The binder covers a largely hydrophobic surface of a KIB1-4 beta-propeller domain-containing protein from Solanum. This surface consists of an exposed strand edge, the neighbouring strands and the loops around them.

Target sequence: MVVAEVACPVPLLMLAEKPGKEESREFFDLIKGVTYTMNFPELVGKRCLGVGIPGWIFTADLKGNMNLFHLNSRCLIELPHMNTLENFDYDYHIEFEYYVEKALLSFDPHTNDGYILMINQGVPRSLAYWKPGNTGFITGLF

Starting binder, a 66-residue minibinder: MIRVEKVDDIIILLGKPEDFSEEEIKKMKGKPQPFSFKDSEGNKVIVAADPDEDKDFEIVKGLRVN

Backbone model:
């Protein structure tokens, strides 16, 4: 069966990774109520967060590796490791992939090379940002 | 704890099964997930219960589904 490529006008709900099918992800159409299944081996074992820019997500794995990933182009932007956050303490028992609670991009990396990524850490709670070219995150107090 | 998202006029509830009230659980029972219903004010509500919160859902825009 040939699957036509369609840009979805309605946001999709990306569902959780399924045991035994880790290389795929399901996406639920909020209007039609149908589910699409797509292969994303790049997302295996990773926490995924929306970043406010269409197509882009933030990912974090169990080892503290963080990336930006574009779901359509599969472009991968490597971010500084989680241990570059000023308040990072590996002795806490929080799982690394949940250390970042929210992520937000200022601009689409495909169209603007001056973008900024802001993240919110959960423990201790703080705000940090990163610009392309920086080797680490800059942490602020809020 | 139930995570609440809103997209246009659609309310999205996500959590573990134990995070939902008895009334909400009754609405889930026997239904495939995610599922939808109308609340008492007429809003469309979509519910997804996921026992593995480590890999919770996200709202994505502009995805091509081919």
């Amino acid at each position: 069966m040939v699957v036509a490529e369609v840009a979805c006008p309605v946001p999709l709900l990306m569902l959780a990774e399924k045991p035994g099918k880790e290389e795929s992800r399901e996406f639920f159409d909020l209007i039609k109520g149908v589910t699409y299944t797509m292969n994303f081996p790049e997302l295996v074992g990773k926490r995924c967060l929306g970043v406010g820019i269409p197509g882009w997500i933030f990912t974090a794995d169990l080892k503290g590796n963080m990336n930006l990933f574009h779901l359509n182009s599969r472009c991968l932007i490597e971010l500084p490791h989680m241990n570059t956050l000023e308040n990072f303490d590996y002795d806490y028992h929080i799982e690394f992939e949940y250390y970042v609670e929210k992520a937000l991009l200022s601009f689409d990396p495909h169209t603007n090379d001056g973008y900024i990524l802001m993240i919110n850490q959960g423990v201790p709670r703080s705000l940090a940002y990163w610009k392309p070219g920086n080797t680490g995150f800059i942490t602020g107090l809020f | 704890m139930i995570r609440v998202e809103k997209v246009d006029d659609i309310i999205i509830l996500l959590g573990k099964p134990e995070d939902f009230s008895e009334e909400e659980i009754k609405k889930m029972k026997g239904k495939p997930q995610p599922f939808s219903f109308k609340d008492s004010e007429g809003n469309k509500v979509i519910v997804a219960a996921d026992p593995d919160e480590d890999k919770d859902f996200e709202i994505v825009k502009g995805l091509r589904v081919n």

All structures and binding changes here come from computational prediction, not from experiment. Each trial introduces mutations into the reference, the best binder so far, and is compared with it.

## Trial 1: Positions 57, 63 and 65

If your budget covers only variants predicted to bind better, does F57→I with L63→F and V65→P qualify? It qualifies; predicted binding goes up, and this becomes the reference.

All three binder positions lie in loops. I57 keeps the phenylalanine's contacts with target L13 and L15. Position 63 leaves target L12, F27, M38 and L71 and lays its new ring against C8, P9 and P54. P65 touches target Y36 as valine did, and may stiffen the tail. No single mutation can take the credit.

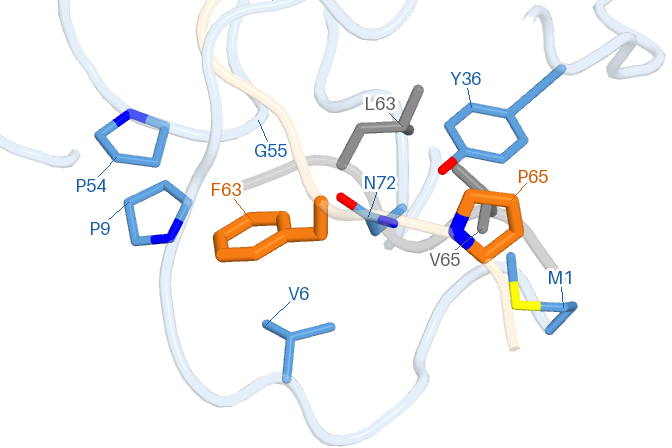
L63→F and V65→P near target P9, Y36 and P54, with old side chains gray, new ones orange and target residues blue. Only one of the repeated predictions is pictured each time, with dashes for its possible hydrogen bonds; only those that persist from model to model count as bonds in the text.

## Trial 2: Positions 61 and 65

Do K61→R and P65→V together increase predicted binding, decrease it or leave it unchanged? They decrease it sharply.

On the binder's fifth strand, R61 keeps the backbone hydrogen bond to target G55 but loses lysine's packing on P54. V65 touches target M38 as well as Y36. The salt bridge to target R47 passes from binder E58 to D56, and binder V60 loses target L12 and F27. Either mutation could be unsettling the strand.

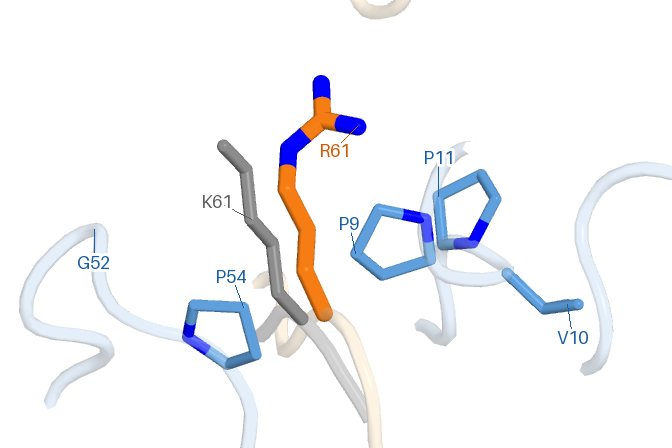
K61→R near target P11, G52 and P54.

## Trial 3: Positions 12 and 46

In your view, does I12→V with I46→V make the modelled binder stick better? Yes, predicted binding improves, and both enter the reference.

Each mutation trims one carbon from a binder strand residue. V12 keeps target L30 and adds L13, while V46 keeps target F28 and L30. Binder I10 also reaches target I31. Smaller side chains may let the sheet settle more snugly on this hydrophobic patch.

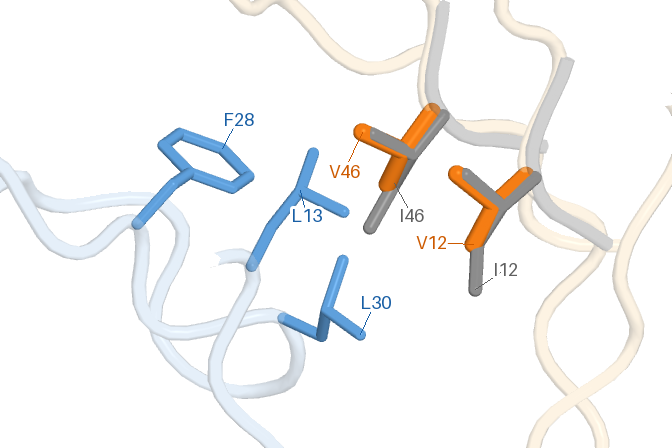
I12→V and I46→V beside target L13, F28 and L30.

## Trial 4: Positions 58 and 65

What would you anticipate from E58→M with P65→I? A steep decline in predicted binding.

On the fifth strand, methionine gives up the glutamate's salt bridge to target R47 and packs on M14, C48, L49 and I57. Binder I65 adds target M38 to Y36. The binder shifts, and its E53 and D56 lose target A16. Extra hydrophobic contact apparently cannot make up for the lost charge, the lost proline or both.

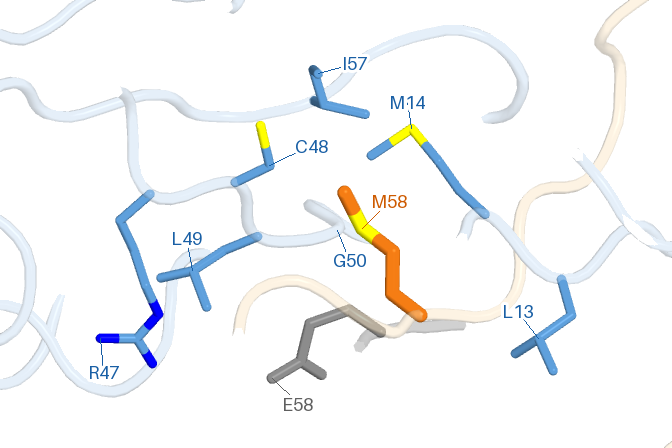
E58→M among target M14, R47, C48 and L49.

## Trial 5: Positions 61 and 63

Would you agree that K61→M with F63→H gives a better predicted binder than the reference? Disagree; it comes out about equal, and the reference stays.

M61 extends the packing from target P54 to P9, V10 and P11. H63 loses the phenylalanine's packing on target C8 and P54 but hydrogen-bonds to N72 and the backbone of A7. A gain at one position may offset a loss at the other, or both may be neutral.

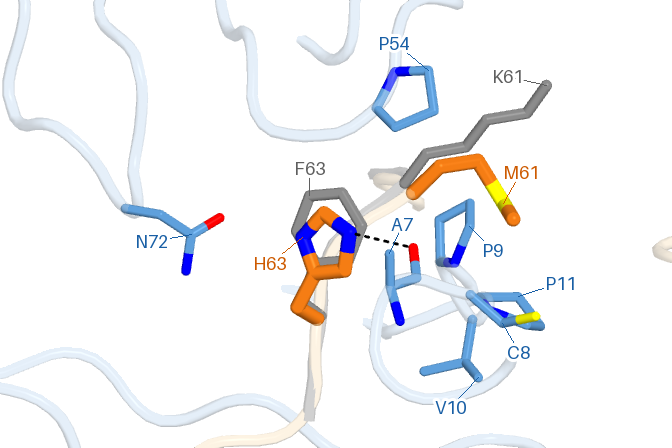
K61→M and F63→H near target A7, P9, P11, P54 and N72.

## Trial 6: Position 58

Does E58→Y earn a place in a budget reserved for improvements? It doesn't; predicted binding falls a long way.

The glutamate pairs its backbone with target M14, rests on L49 and forms a salt bridge with R47. With tyrosine, the binder has no reliable predicted placement, so new contacts cannot be read. Losing the charge and adding a bulky ring are both plausible causes.

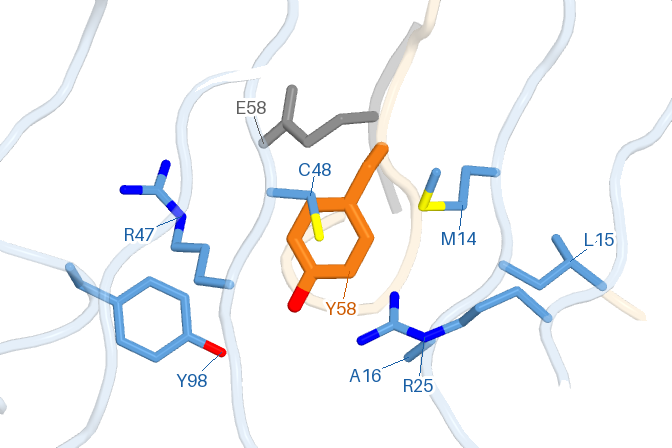
E58→Y near target M14, R47 and C48.

## Trial 7: Position 47

How would you classify predicted binding after V47→I: increased, decreased or unchanged? Increased, and the mutation joins the reference.

Neither valine nor isoleucine at this site on the binder's fourth strand touches the target consistently, so contacts do not explain the gain. The extra carbon might improve packing within the binder.

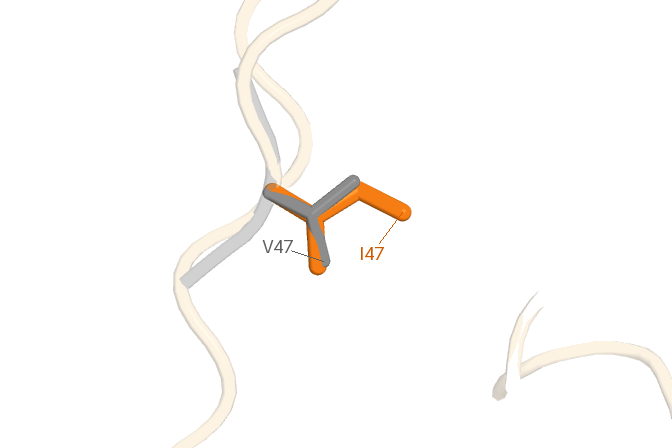
V47→I, with no target residue close enough to be drawn.

## Trial 8: Positions 25 and 61

Does the pair I25→K and K61→I help the binder stick in the model? Yes, it improves predicted binding, and the reference takes both.

Position 25, in the binder's first helix, makes no lasting target contact before or after. I61 exchanges target G52 for P11 while keeping P54 and the backbone bond to G55. Isoleucine favors strands and plausibly suits the two prolines, though K25 may also contribute.

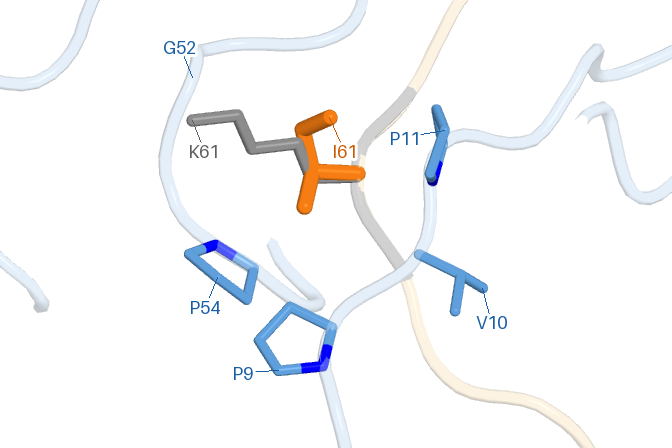
K61→I near target P11, G52 and P54.

## Trial 9: Positions 12, 53 and 56

If you tried V12→R, E53→N and D56→S together, what would you expect? A large decline in predicted binding.

In the reference, binder V12 lies on target L13 and L30. In a binder loop, E53 and D56 touch target A16, and D56 also hydrogen-bonds to Y98. The variant yields no dependable complex. An arginine in the hydrophobic patch is a likely culprit, but removing two acidic side chains could matter too.

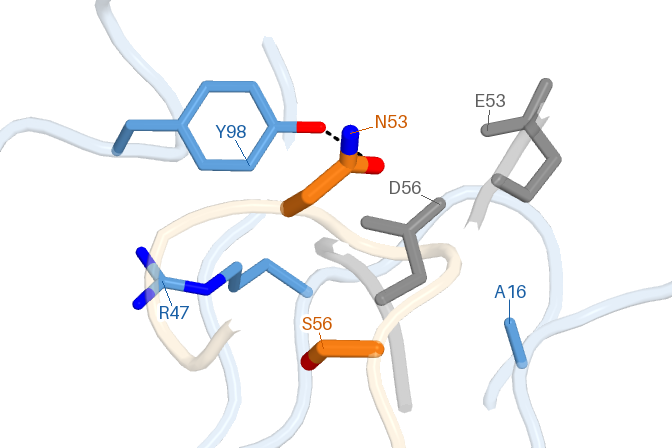
E53→N and D56→S near target A16, R47 and Y98.

## Trial 10: Positions 58 and 64

Suppose someone claims that E58→D with R64→L beats the reference: do you agree? Disagree; it is predicted to bind worse.

D58 retains the negative charge but forms no salt bridge with target R47, hydrogen-bonding instead to the backbone of G50. In the binder's tail, L64 packs on target V10, L12 and Y36, escaping arginine's like-charge encounter with K32 but giving up its salt bridge to D29. The two lost ion pairs may outweigh the gains.

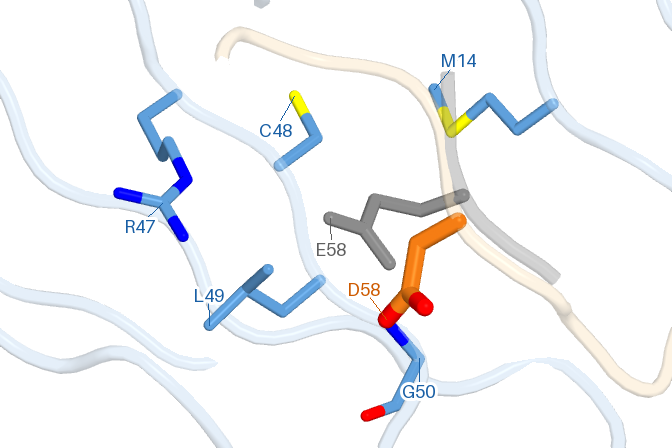
E58→D near target R47, L49 and G50.

## Trial 11: Position 65

With funds only for gains in predicted binding, does P65→L qualify? It doesn't; predicted binding drops sharply.

Leucine keeps the proline's contact with target Y36 and adds M38, so lost packing does not explain the result. Here the mutation stands alone, echoing the valine and isoleucine variants. Proline's constraint on the tail's backbone seems to matter more than extra reach.

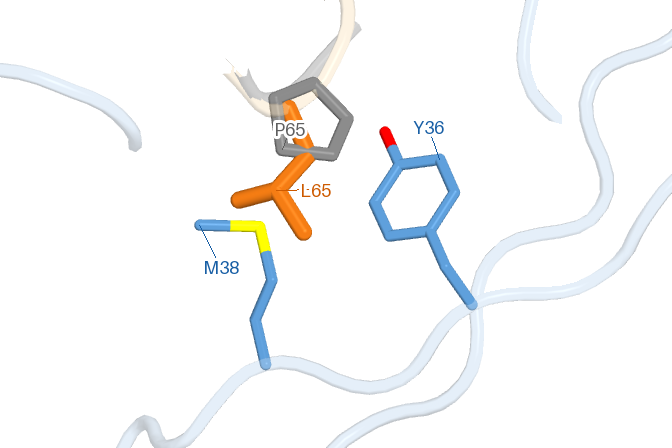
P65→L beside target Y36 and M38.

## Trial 12: Position 14

Is predicted binding increased, decreased or unchanged by L14→F? Decreased.

On the binder's second strand, both side chains touch target L13, and the ring finds no new partner. The contacts leave the loss unexplained, though a bulkier residue could crowd its neighbours.

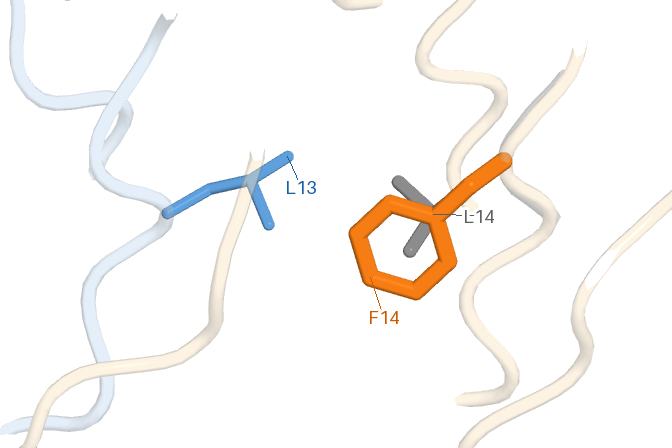
L14→F beside target L13.

## Trial 13: Positions 44, 53 and 59

Would you say that K44→R, E53→L and I59→L make the binder stick better? No, they make predicted binding much worse.

On the fourth strand, R44 hydrogen-bonds to the backbone of target L30 and I31, as lysine does. L53 still touches target A16, and position 59 only grazes the target with either side chain. Elsewhere, binder P34 loses target L13, and binder I61 trades target P11 for G52. These small changes do not clearly account for so large a fall.

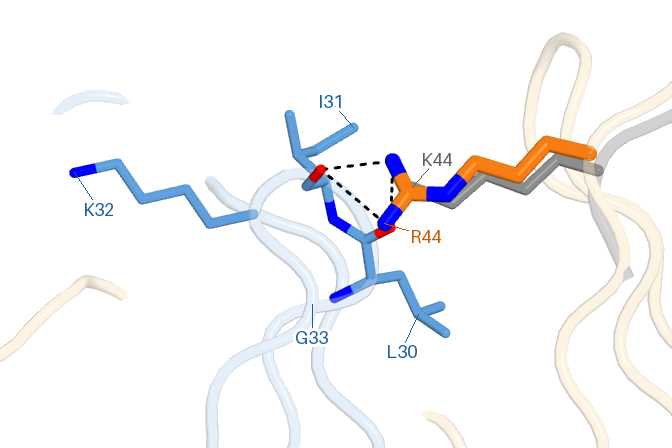
K44→R near target L30, I31 and K32.

## Trial 14: Positions 55, 58 and 59

What outcome do you anticipate for K55→E, E58→A and I59→L? A decline in predicted binding.

Binder E55 loses lysine's packing on target Y98. A58 keeps the backbone bond to target M14 but engages neither R47 nor L49. L59 packs on target L13, while binder P34 and I61 change contacts just as in the previous trial. That hints at a shared effect of I59→L, without isolating it.

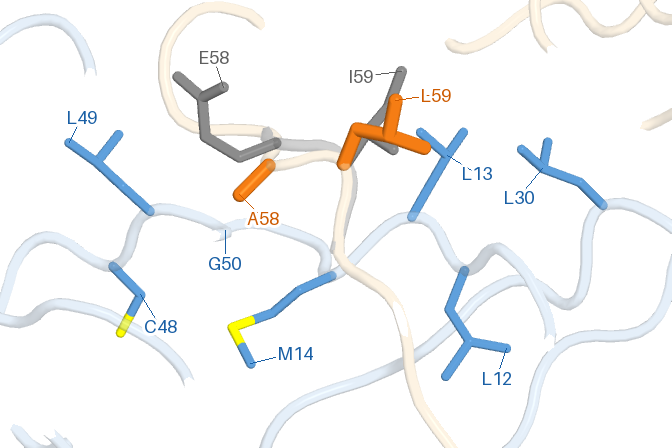
E58→A and I59→L near target L13, M14 and L49.

## Trial 15: Positions 34, 62 and 65

Is it fair to claim that P34→A, G62→E and P65→I improve on the reference? No; the variant is predicted to bind far worse.

In a binder loop, A34 keeps target L15 and F28 but loses L13. E62 touches target P9 and gives up the glycine's backbone bond to V10. I65 leaves target Y36 for M38, and the binder shifts. Broken strand pairing may contribute, but replacing P65 is already costly by itself.

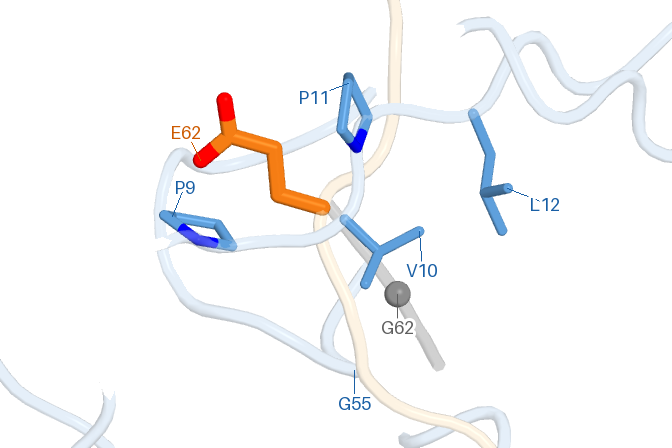
G62→E near target P9, V10 and P11.

## Trial 16: Position 57

Does I57→V make the cut if only improvements are funded? It doesn't; predicted binding goes down.

Valine still touches target L13 and L15, but binder P34 loses its contact with L13. One carbon fewer may leave this hydrophobic cluster underfilled.

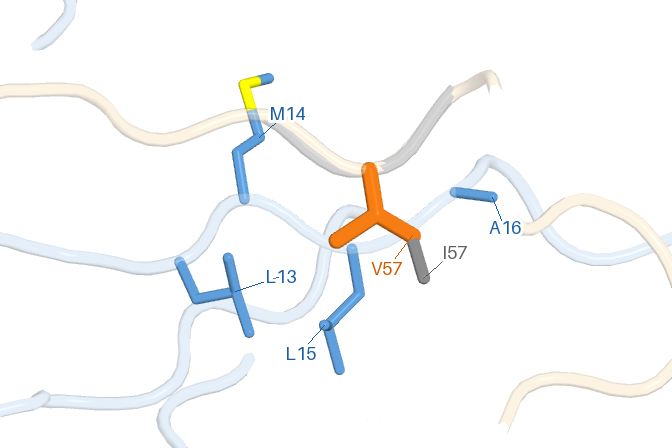
I57→V beside target L13 and L15.

## What the predictions favor

The best design is the reference from trial 8, predicted to bind far better than the start, with a confidently modelled interface. It carries I12→V, I25→K, I46→V, V47→I, F57→I, K61→I, L63→F and V65→P.

Final binder: MIRVEKVDDIIVLLGKPEDFSEEEKKKMKGKPQPFSFKDSEGNKVVIAADPDEDKDIEIVIGFRPN

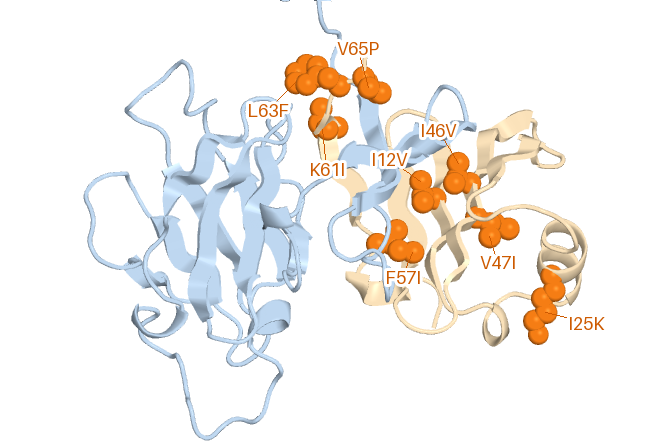
The whole final complex, with the target pale blue, the binder pale orange and side chains that differ from the start as orange spheres.

The predictions favor a binder strand that pairs backbone to backbone with the target: E58 with target M14, V60 with L12, I61 with G55 and G62 with V10. Around it they favor closely fitted hydrophobic side chains. Binder V12, L14, P34, V46 and I57 cover target L13, L15, F28 and L30, while binder I61 and F63 lie against the target's prolines. Away from the interface, the binder benefits from isoleucine at 47.

Polar contacts border this core. Glutamate at binder position 58 reaches target R47, and every variant replacing it fares worse, though only tyrosine is tried alone. Binder R64 pairs with target D29, D56 bonds to target Y98, and K44 to the backbone of target L30 and I31. The case for keeping these rests on combined mutations.

The predictions favor keeping proline at binder position 65, against target Y36. They argue against aromatic rings at 14 or 58, against shortening 57 to valine and, less certainly, against charges at 12 or 62 and leucine at 59.